Substitutions in a minibinder against a Cryptosporangium DUF4279 protein

The target is a DUF4279 domain-containing protein from Cryptosporangium.

Target sequence: MDQPINVTWTQRAYLSFSRQGDHGDPPYTPSQLDEMAFDPDQITELVGLMPTRSWRRGDPSPHRNGAATRNFANWSYELPPQDTPYSEPVLVALLDAVAPVADGIRNACQTLGLQVHMTLVIEAHGYRDEGESIVSSAAISYSTRTIQRLAELGASLDHDQYYDIS

Starting binder sequence: MLPKKARVPISRGRTIEVPSDIDDVVEEYEGIYAEKEKSTDSDGKEYYEVKFYRDSTKYPFAEARLAILDD

Folding the sequences together gives this model.
């Protein structure tokens, strides 16, 4: 009596800042970590947008029952997830949400020496059928205009893709 | 022969390297950490399973099997 379940997708996007400097691959020295640190409240002030998550280097981390501390500062603004195979609308929603503060974002990057990134988290939800895994990738495509909007903001784009088979 | 170090490419052209002697979760890059667990193959030989996670999701984005150095 079982009906086959369909593959589904959950996608979400967030904007974040980092201060990378000229540092290469990890691990980093304490001096390098200090140089990469920033005050997220300065970002909030310059951008005019409240983050959804933020912390400073040295803040408690949830790892090791709170015994660990954050090596890196964070300022991020994340939209609610969407159930969709199409990546472009998810990215466009974030671009639209931050468009009113685009000048503030560019000013924060210039003033504080930051890079700005957009990250799209893509979860493809599949299933097992008679020992086979059934899943489908998201439809990842961006128009020329969307690519231009990222570039005008000065933002890089990261994809963080997962296949969740249950 | 299993490697003694895990090497994992991450965004923006970076690579994380985790040796087999790591005992704990370590944040090697912004919001990325590794968890190590001992496991056993079908021949009874022990190895470390290392999973790499981002803060933002419960799924590992990378996995590695490492040789146990004390062997």
């Amino acid at each position: 009596m079982d009906q086959p379940i369909n593959v589904t997708w959950t996608q979400r996007a967030y904007l974040s800042f980092s201060r990378q400097g000229d540092h290469g691959d990890p691990p980093y020295t304490p001096s390098q970590l200090d140089e990469m640190a920033f005050d997220p409240d300065q970002i909030t002030e310059l951008v005019g947008l409240m983050p959804t998550r933020s912390w400073r280097r040295g803040d408690p981390s949830p790892h090791r029952n709170g015994a660990a501390t954050r090596n890196f500062a964070n300022w991020s603004y994340e939209l609610p997830p969407q159930d969709t195979p199409y990546s472009e609308p998810v990215l466009v929603a974030l671009l639209d949400a931050v468009a009113p503060v685009a000048d503030g974002i560019r000013n924060a990057c210039q003033t504080l020496g930051l890079q700005v990134h957009m990250t799209l988290v893509i979860e493809a939800h599949g299933y097992r059928d008679e020992g086979e895994s059934i899943v489908s990738s998201a439809a990842i495509s961006y128009s020329t205009r969307t690519i231009q909007r990222l570039a005008e903001l000065g933002a890089s784009l990261d994809h963080d893709q997962y296949y969740d088979i249950s | 022969m299993l490697p003694k170090k895990a090497r994992v490419p991450i965004s923006r052209g970076r690579t994380i390297e985790v040796p087999s002697d790591i005992d704990d979760v370590v944040e090697e890059y912004e919001g990325i950490y590794a968890e190590k667990e001992k496991s056993t193959d079908s021949d009874g030989k022990e190895y470390y399973e290392v999973k790499f996670y981002r803060d933002s999701t419960k799924y590992p984005f990378a996995e590695a099997r490492l040789a146990i150095l004390d062997d």

All structures and all gains or losses in binding are computed predictions, and none has been checked by experiment.

1. The first mutant carries E30P, in a binder loop where the glutamate rests against target F72. The substitution is predicted to be beneficial, and this mutant becomes the parent sequence. Proline keeps the F72 contact and may stiffen the loop. Elsewhere, binder E35 gains a salt bridge to target R64, while binder V25 leaves target H63.

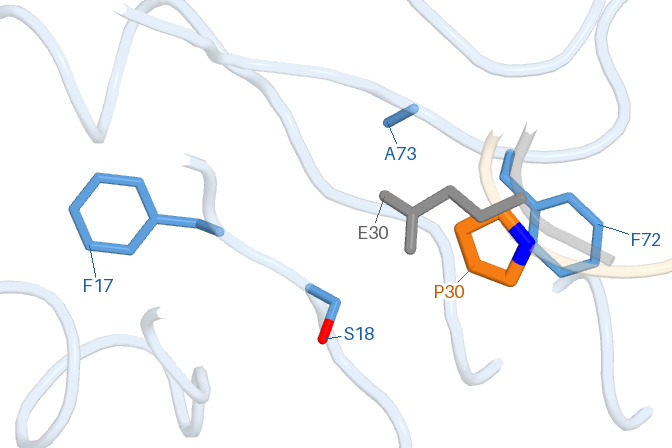
E30P near target F17, S18, F72 and A73, with the old side chain gray, the new one orange and target residues blue. In every panel, a dashed line is a polar contact in that particular model; the text goes by what most predictions agree on, which may be fewer bonds.

2. P30S replaces that proline, still against target F72, with serine. Computed binding goes down, so proline stays. Serine also reaches F72, but binder I16 loses its contact with target P26. Since glutamate, serine and proline all touch F72, proline's advantage probably lies in its rigid, nonpolar ring.

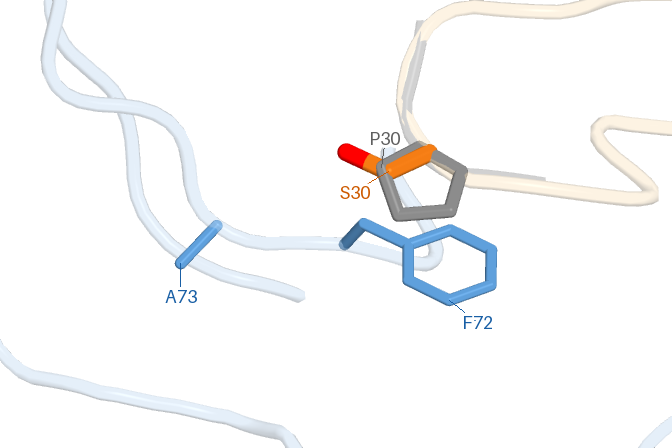
P30S beside target F72 and A73.

3. E27P and E28A alter binder strand 3. E27 hydrogen-bonds with target N71, partly through its own backbone, and lies against target F72; E28 only grazes target P26, P27, Y28 and F72. The mutant is inferior by the score and is dropped. It cannot be placed reliably on the target. Proline lacks an amide hydrogen and may disrupt the strand, though the alanine could also contribute.

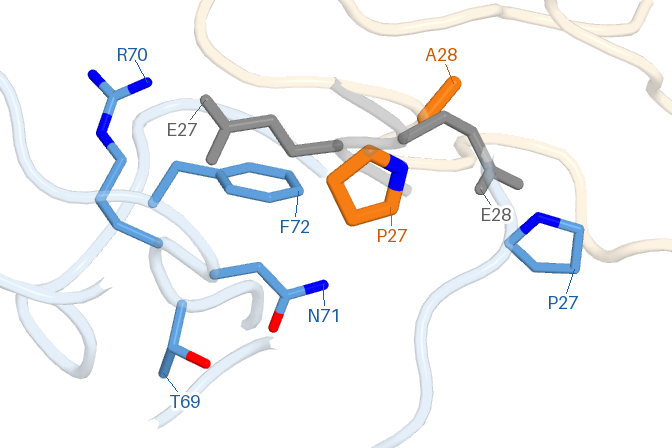
E27P and E28A with target P27, R70, N71 and F72.

4. E17L changes a strand 2 glutamate that lightly brushes target P26 and P27. The modelled interface deteriorates sharply, and the parent sequence is kept. No dependable binding mode emerges, and the faint original contacts do not explain so large a loss.

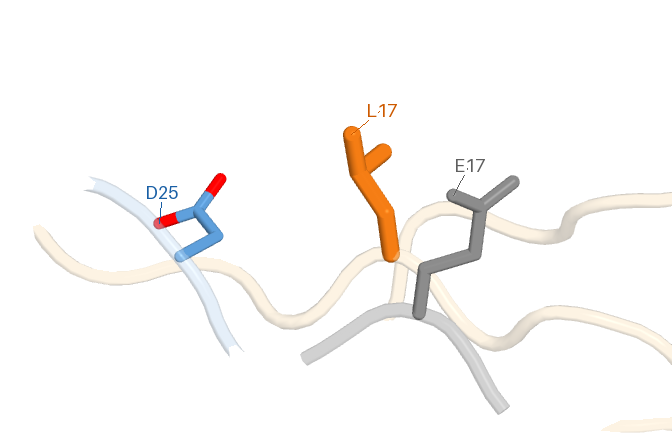
E17L near target D25.

5. E27D shortens the glutamate beside target N71 and F72, while Y33M replaces a strand 4 tyrosine that hydrogen-bonds to target S61 and R70 and leans on S61 and H63. The pair is predicted to be deleterious and is discarded. Aspartate preserves the N71 bonds, but methionine keeps only the H63 contact. Either the shorter acid or the missing ring could be responsible.

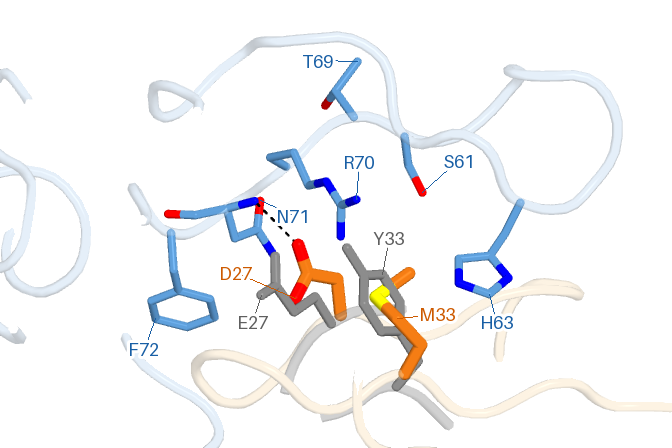
E27D and Y33M among target S61, H63, R70, N71 and F72.

6. E27L and Y33D change the same binder residues, the first bonded to target N71 and the second to target S61 and R70. Computed binding goes down steeply, and neither is retained. The mutant has no trustworthy placement. Removing an acid at one site and exchanging a broad ring for a small acid at the other may each be costly.

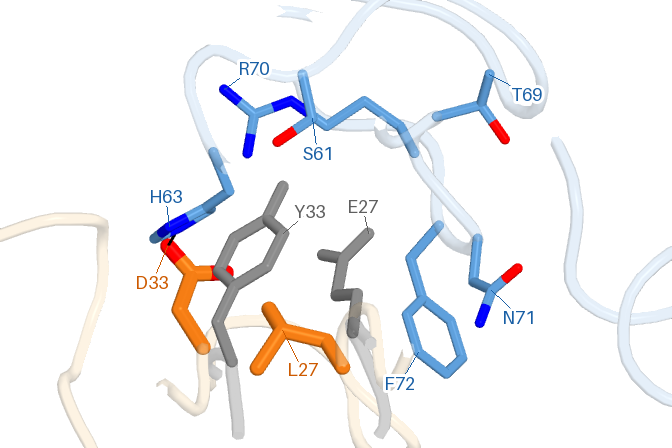
Y33D and E27L with target S61, H63, R70, N71 and F72.

7. Y29R replaces a strand 3 tyrosine lying against target P26 and Y28, and F61Y adds a hydroxyl to a strand 6 ring that skims target Y162. By the score this mutant is far inferior, so it is set aside. Its position on the target is unresolved. Arginine may be a poor substitute for a ring against proline and tyrosine, but its effect is not isolated.

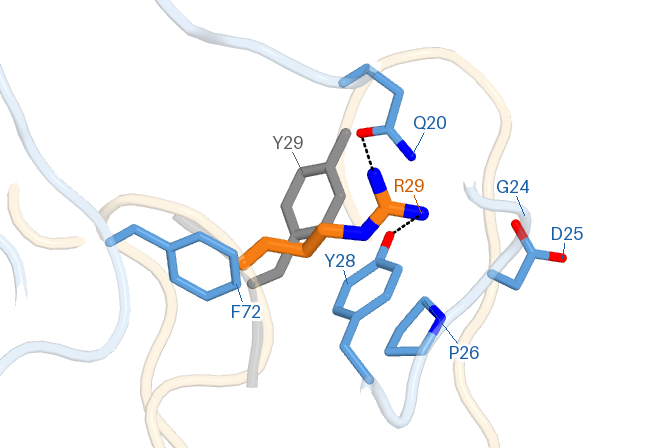
Y29R near target Q20, P26, Y28 and F72.

8. E37W puts tryptophan on strand 4, where glutamate makes marginal contact with target R64. The modelled interface deteriorates, and glutamate remains. Tryptophan finds no lasting partner, so its bulk seems to offer nothing here. A new salt bridge between binder D24 and target R64 does not offset the loss.

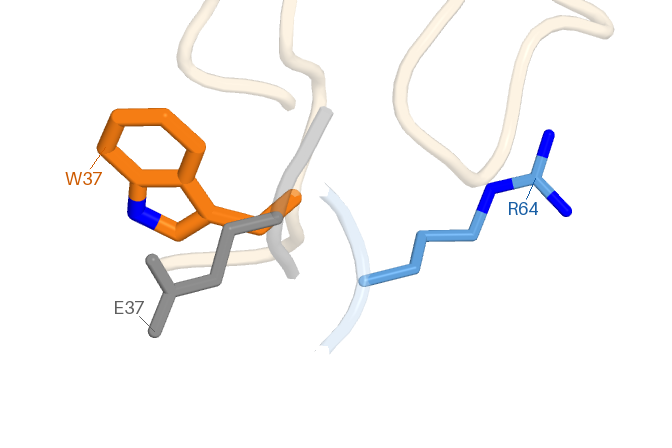
E37W near target R64.

9. R12L removes a binder loop arginine that hydrogen-bonds to target H117 and forms a salt bridge with target D158. E27F accompanies it, replacing the glutamate at target N71 and F72. The combination is predicted to be strongly deleterious and is rejected. No reliable complex is obtained, plausibly because neither hydrophobic side chain can reproduce the polar bonds of its predecessor.

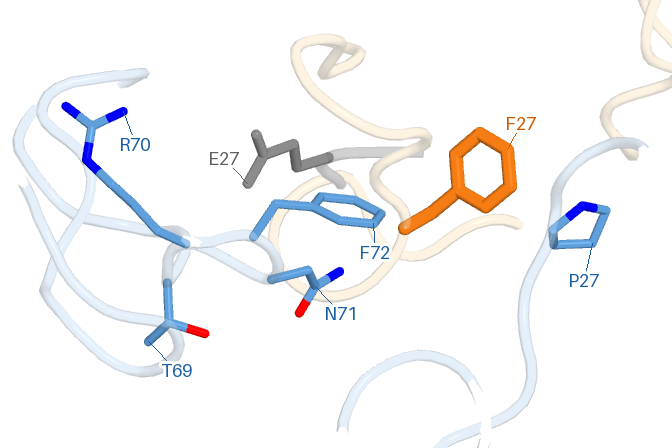
E27F near target R70, N71 and F72, with the mutant superimposed on the earlier design's pose.

10. E28M changes the strand 3 glutamate at the fringe of target P26, P27, Y28 and F72. Computed binding goes up, and the substitution joins the parent sequence. Methionine settles against P27, whose nonpolar ring probably suits it better than a carboxylate. Binder E17 also gains a hydrogen bond between its backbone and that of target P26, and binder R54 bonds to target Y162.

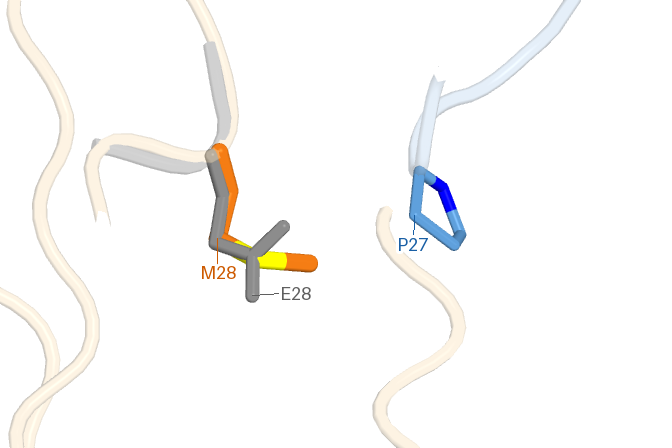
E28M beside target P27.

11. Y33F removes the hydroxyl from the tyrosine that bonds to target S61 and R70 and touches target H63. A64V enlarges a strand 6 residue with no persistent target contact. The mutant is superior by the score, and both substitutions are carried forward. Phenylalanine lies against S61, H63 and R70, and binder E27 gains a salt bridge to that arginine. The hydroxyl thus appears dispensable, although valine, still without a target partner, may contribute by favoring the strand.

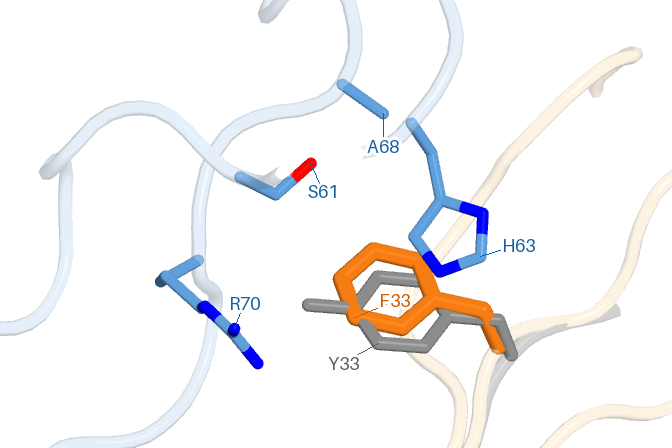
Y33F among target S61, H63, A68 and R70.

12. T57S and Y59K alter a binder loop in which both residues touch target Y162, and the tyrosine also contacts and hydrogen-bonds to target D164. The modelled interface improves, giving a new parent sequence. Serine keeps the Y162 contact, while lysine forms a salt bridge with D164 and bonds to the backbone of target Y163. Binder S56 now also rests on target D160. Charge pairing is a plausible cause, but neither substitution is tested alone.

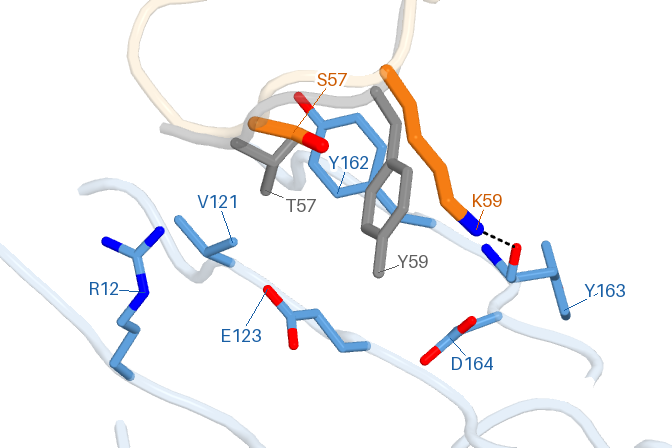
Y59K and T57S near target E123, Y162, Y163 and D164.

13. I16V trims a strand 2 isoleucine that sits against target P26. It is predicted to be neutral and is not adopted. Valine maintains the contact, suggesting that the extra carbon matters little.

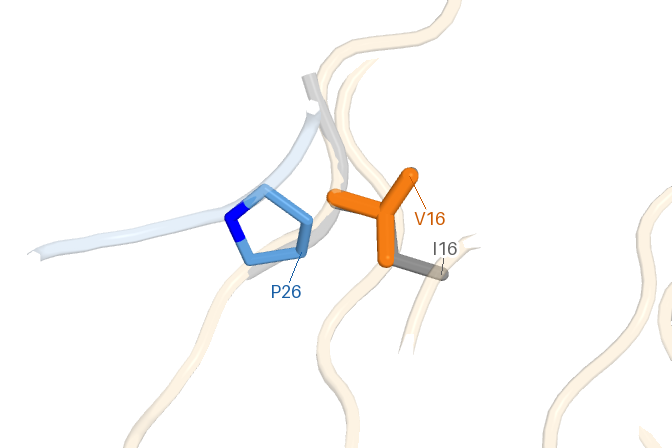
I16V beside target P26.

14. E17T replaces a glutamate that lies near the like-charged target D25 and pairs with the backbone of target P26. E27L removes the acid that bridges to target R70 and bonds with target N71 and F72. Computed binding goes down markedly, and the parent sequence stands. Threonine only brushes target P26 and P27. Leucine retains a backbone bond to N71 but loses the salt bridge and side-chain hydrogen bonds. Together these losses probably outweigh any relief of repulsion.

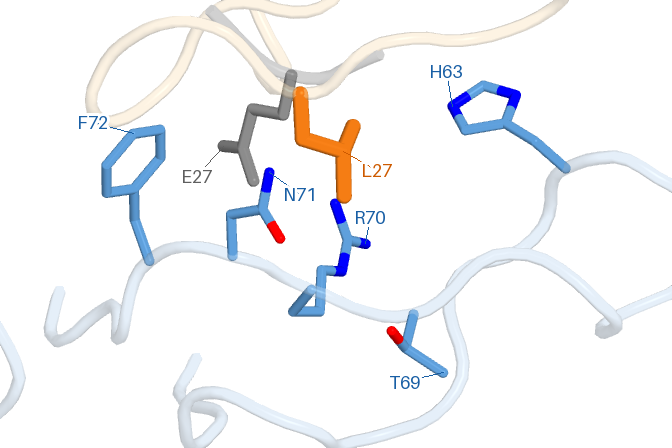
E27L with target H63, R70, N71 and F72.

15. R14Y replaces a strand 2 arginine that lies along target Q20 and D25 and bonds to the backbone of target H23 and G24. G31W enlarges a loop glycine just within reach of target R70. The modelled interface deteriorates greatly, and both are discarded. Tyrosine touches Q20 and G24 without those bonds, while tryptophan reaches target Y14, N74 and S76. Binder V25, Y29 and F33 lose some packing, which suggests that the binder has shifted.

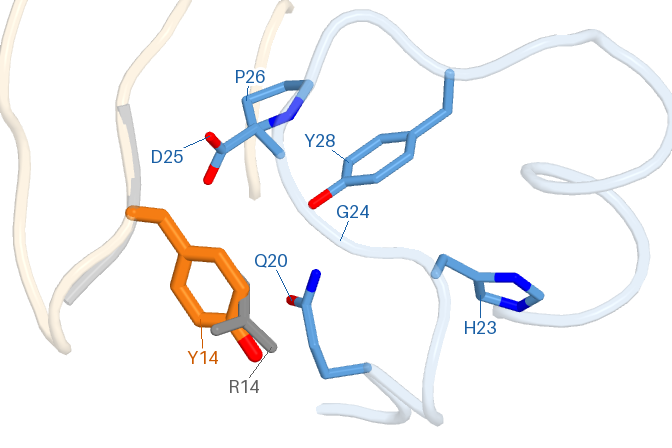
R14Y near target Q20, H23, G24 and D25.

16. T15V changes a strand 2 threonine whose backbone bonds to target D25, and K59E reverses the charge of the lysine engaging target Y163 and D164. The mutant is far inferior by the score and is not kept. Valine preserves the backbone bond, whereas glutamate makes no stable contact and binder S56 lets go of target D160. Repulsion from this acidic strand is a likely factor, though valine may share the cost.

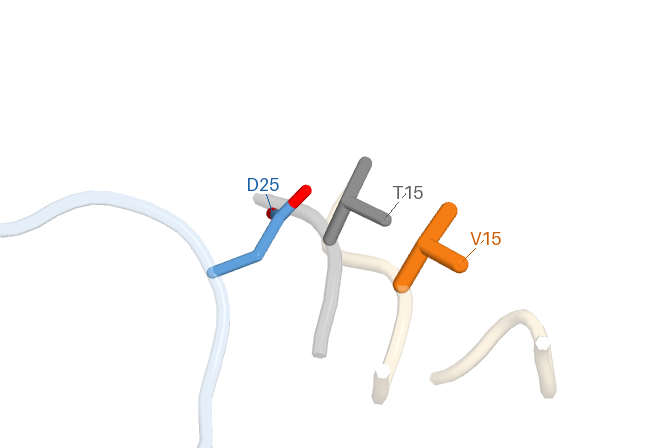
T15V beside target D25.

17. S11T adds a methyl group to a strand 1 serine that scarcely reaches target D158. Computed binding is essentially unchanged, so serine stays. Threonine touches and hydrogen-bonds to D158, showing that an added contact need not bring a predicted gain.

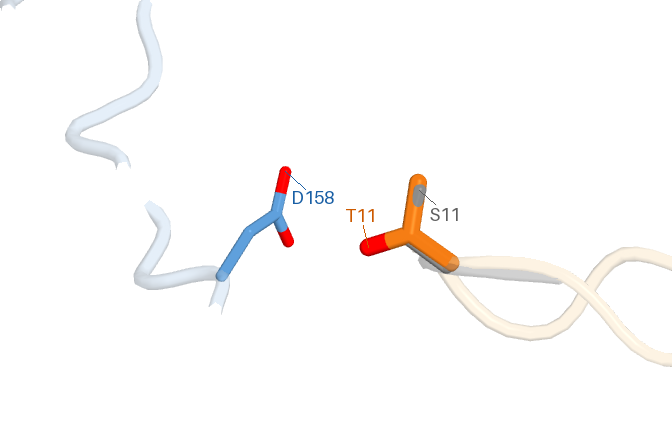
S11T beside target D158.

18. E37K reverses the charge of a strand 4 residue that now has no regular target partner. The substitution is predicted to be neutral and is left out. Lysine likewise finds no partner, so the sign of the charge seems unimportant here.

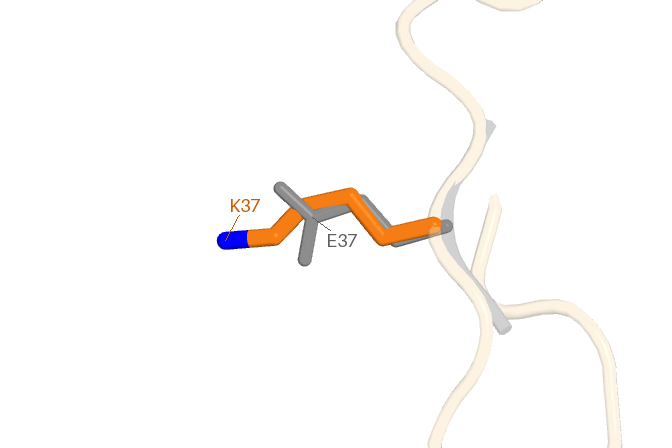
E37K, with no target residue close enough to draw.

The best design is the mutant from trial 12, which combines E28M, E30P, Y33F, T57S, Y59K and A64V. It is far superior to the starting binder by the score, and its interface is predicted with confidence.

Final binder sequence: MLPKKARVPISRGRTIEVPSDIDDVVEMYPGIFAEKEKSTDSDGKEYYEVKFYRDSSKKPFAEVRLAILDD

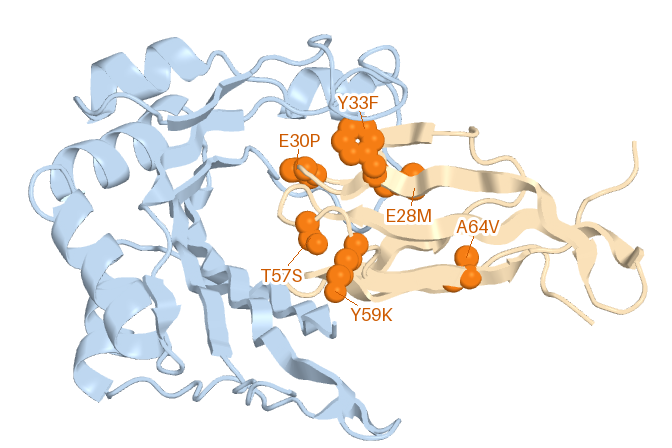
The final complex, with the target pale blue, the binder pale orange and side chains that differ from the start as orange spheres.

The predictions favor a binder that meets the target's acidic strand with positive charge: binder R12 at target D158, binder R54 at target D160 and binder K59 at target D164. Target R70 takes the opposite charge, from binder E27 and D55. Along the target loop from H23 to P26, the favored arrangement has binder R14 bonding through its side chain and binder T15 and E17 through their backbones.

The target's rings are best matched by nonpolar surfaces. The favored binder residues are isoleucine or valine at 16 and tyrosine at 29 against target P26, methionine at 28 against target P27, proline at 30 against target F72, and an aromatic ring at 33 against target H63.

In the binder, the predictions argue directly against leucine at 17, serine at 30 and tryptophan at 37. They also disfavor replacing R12, R14, E27 or Y29, removing the ring at 33, and placing an acid at 59, although these warnings come from paired substitutions and cannot be assigned to one position with certainty.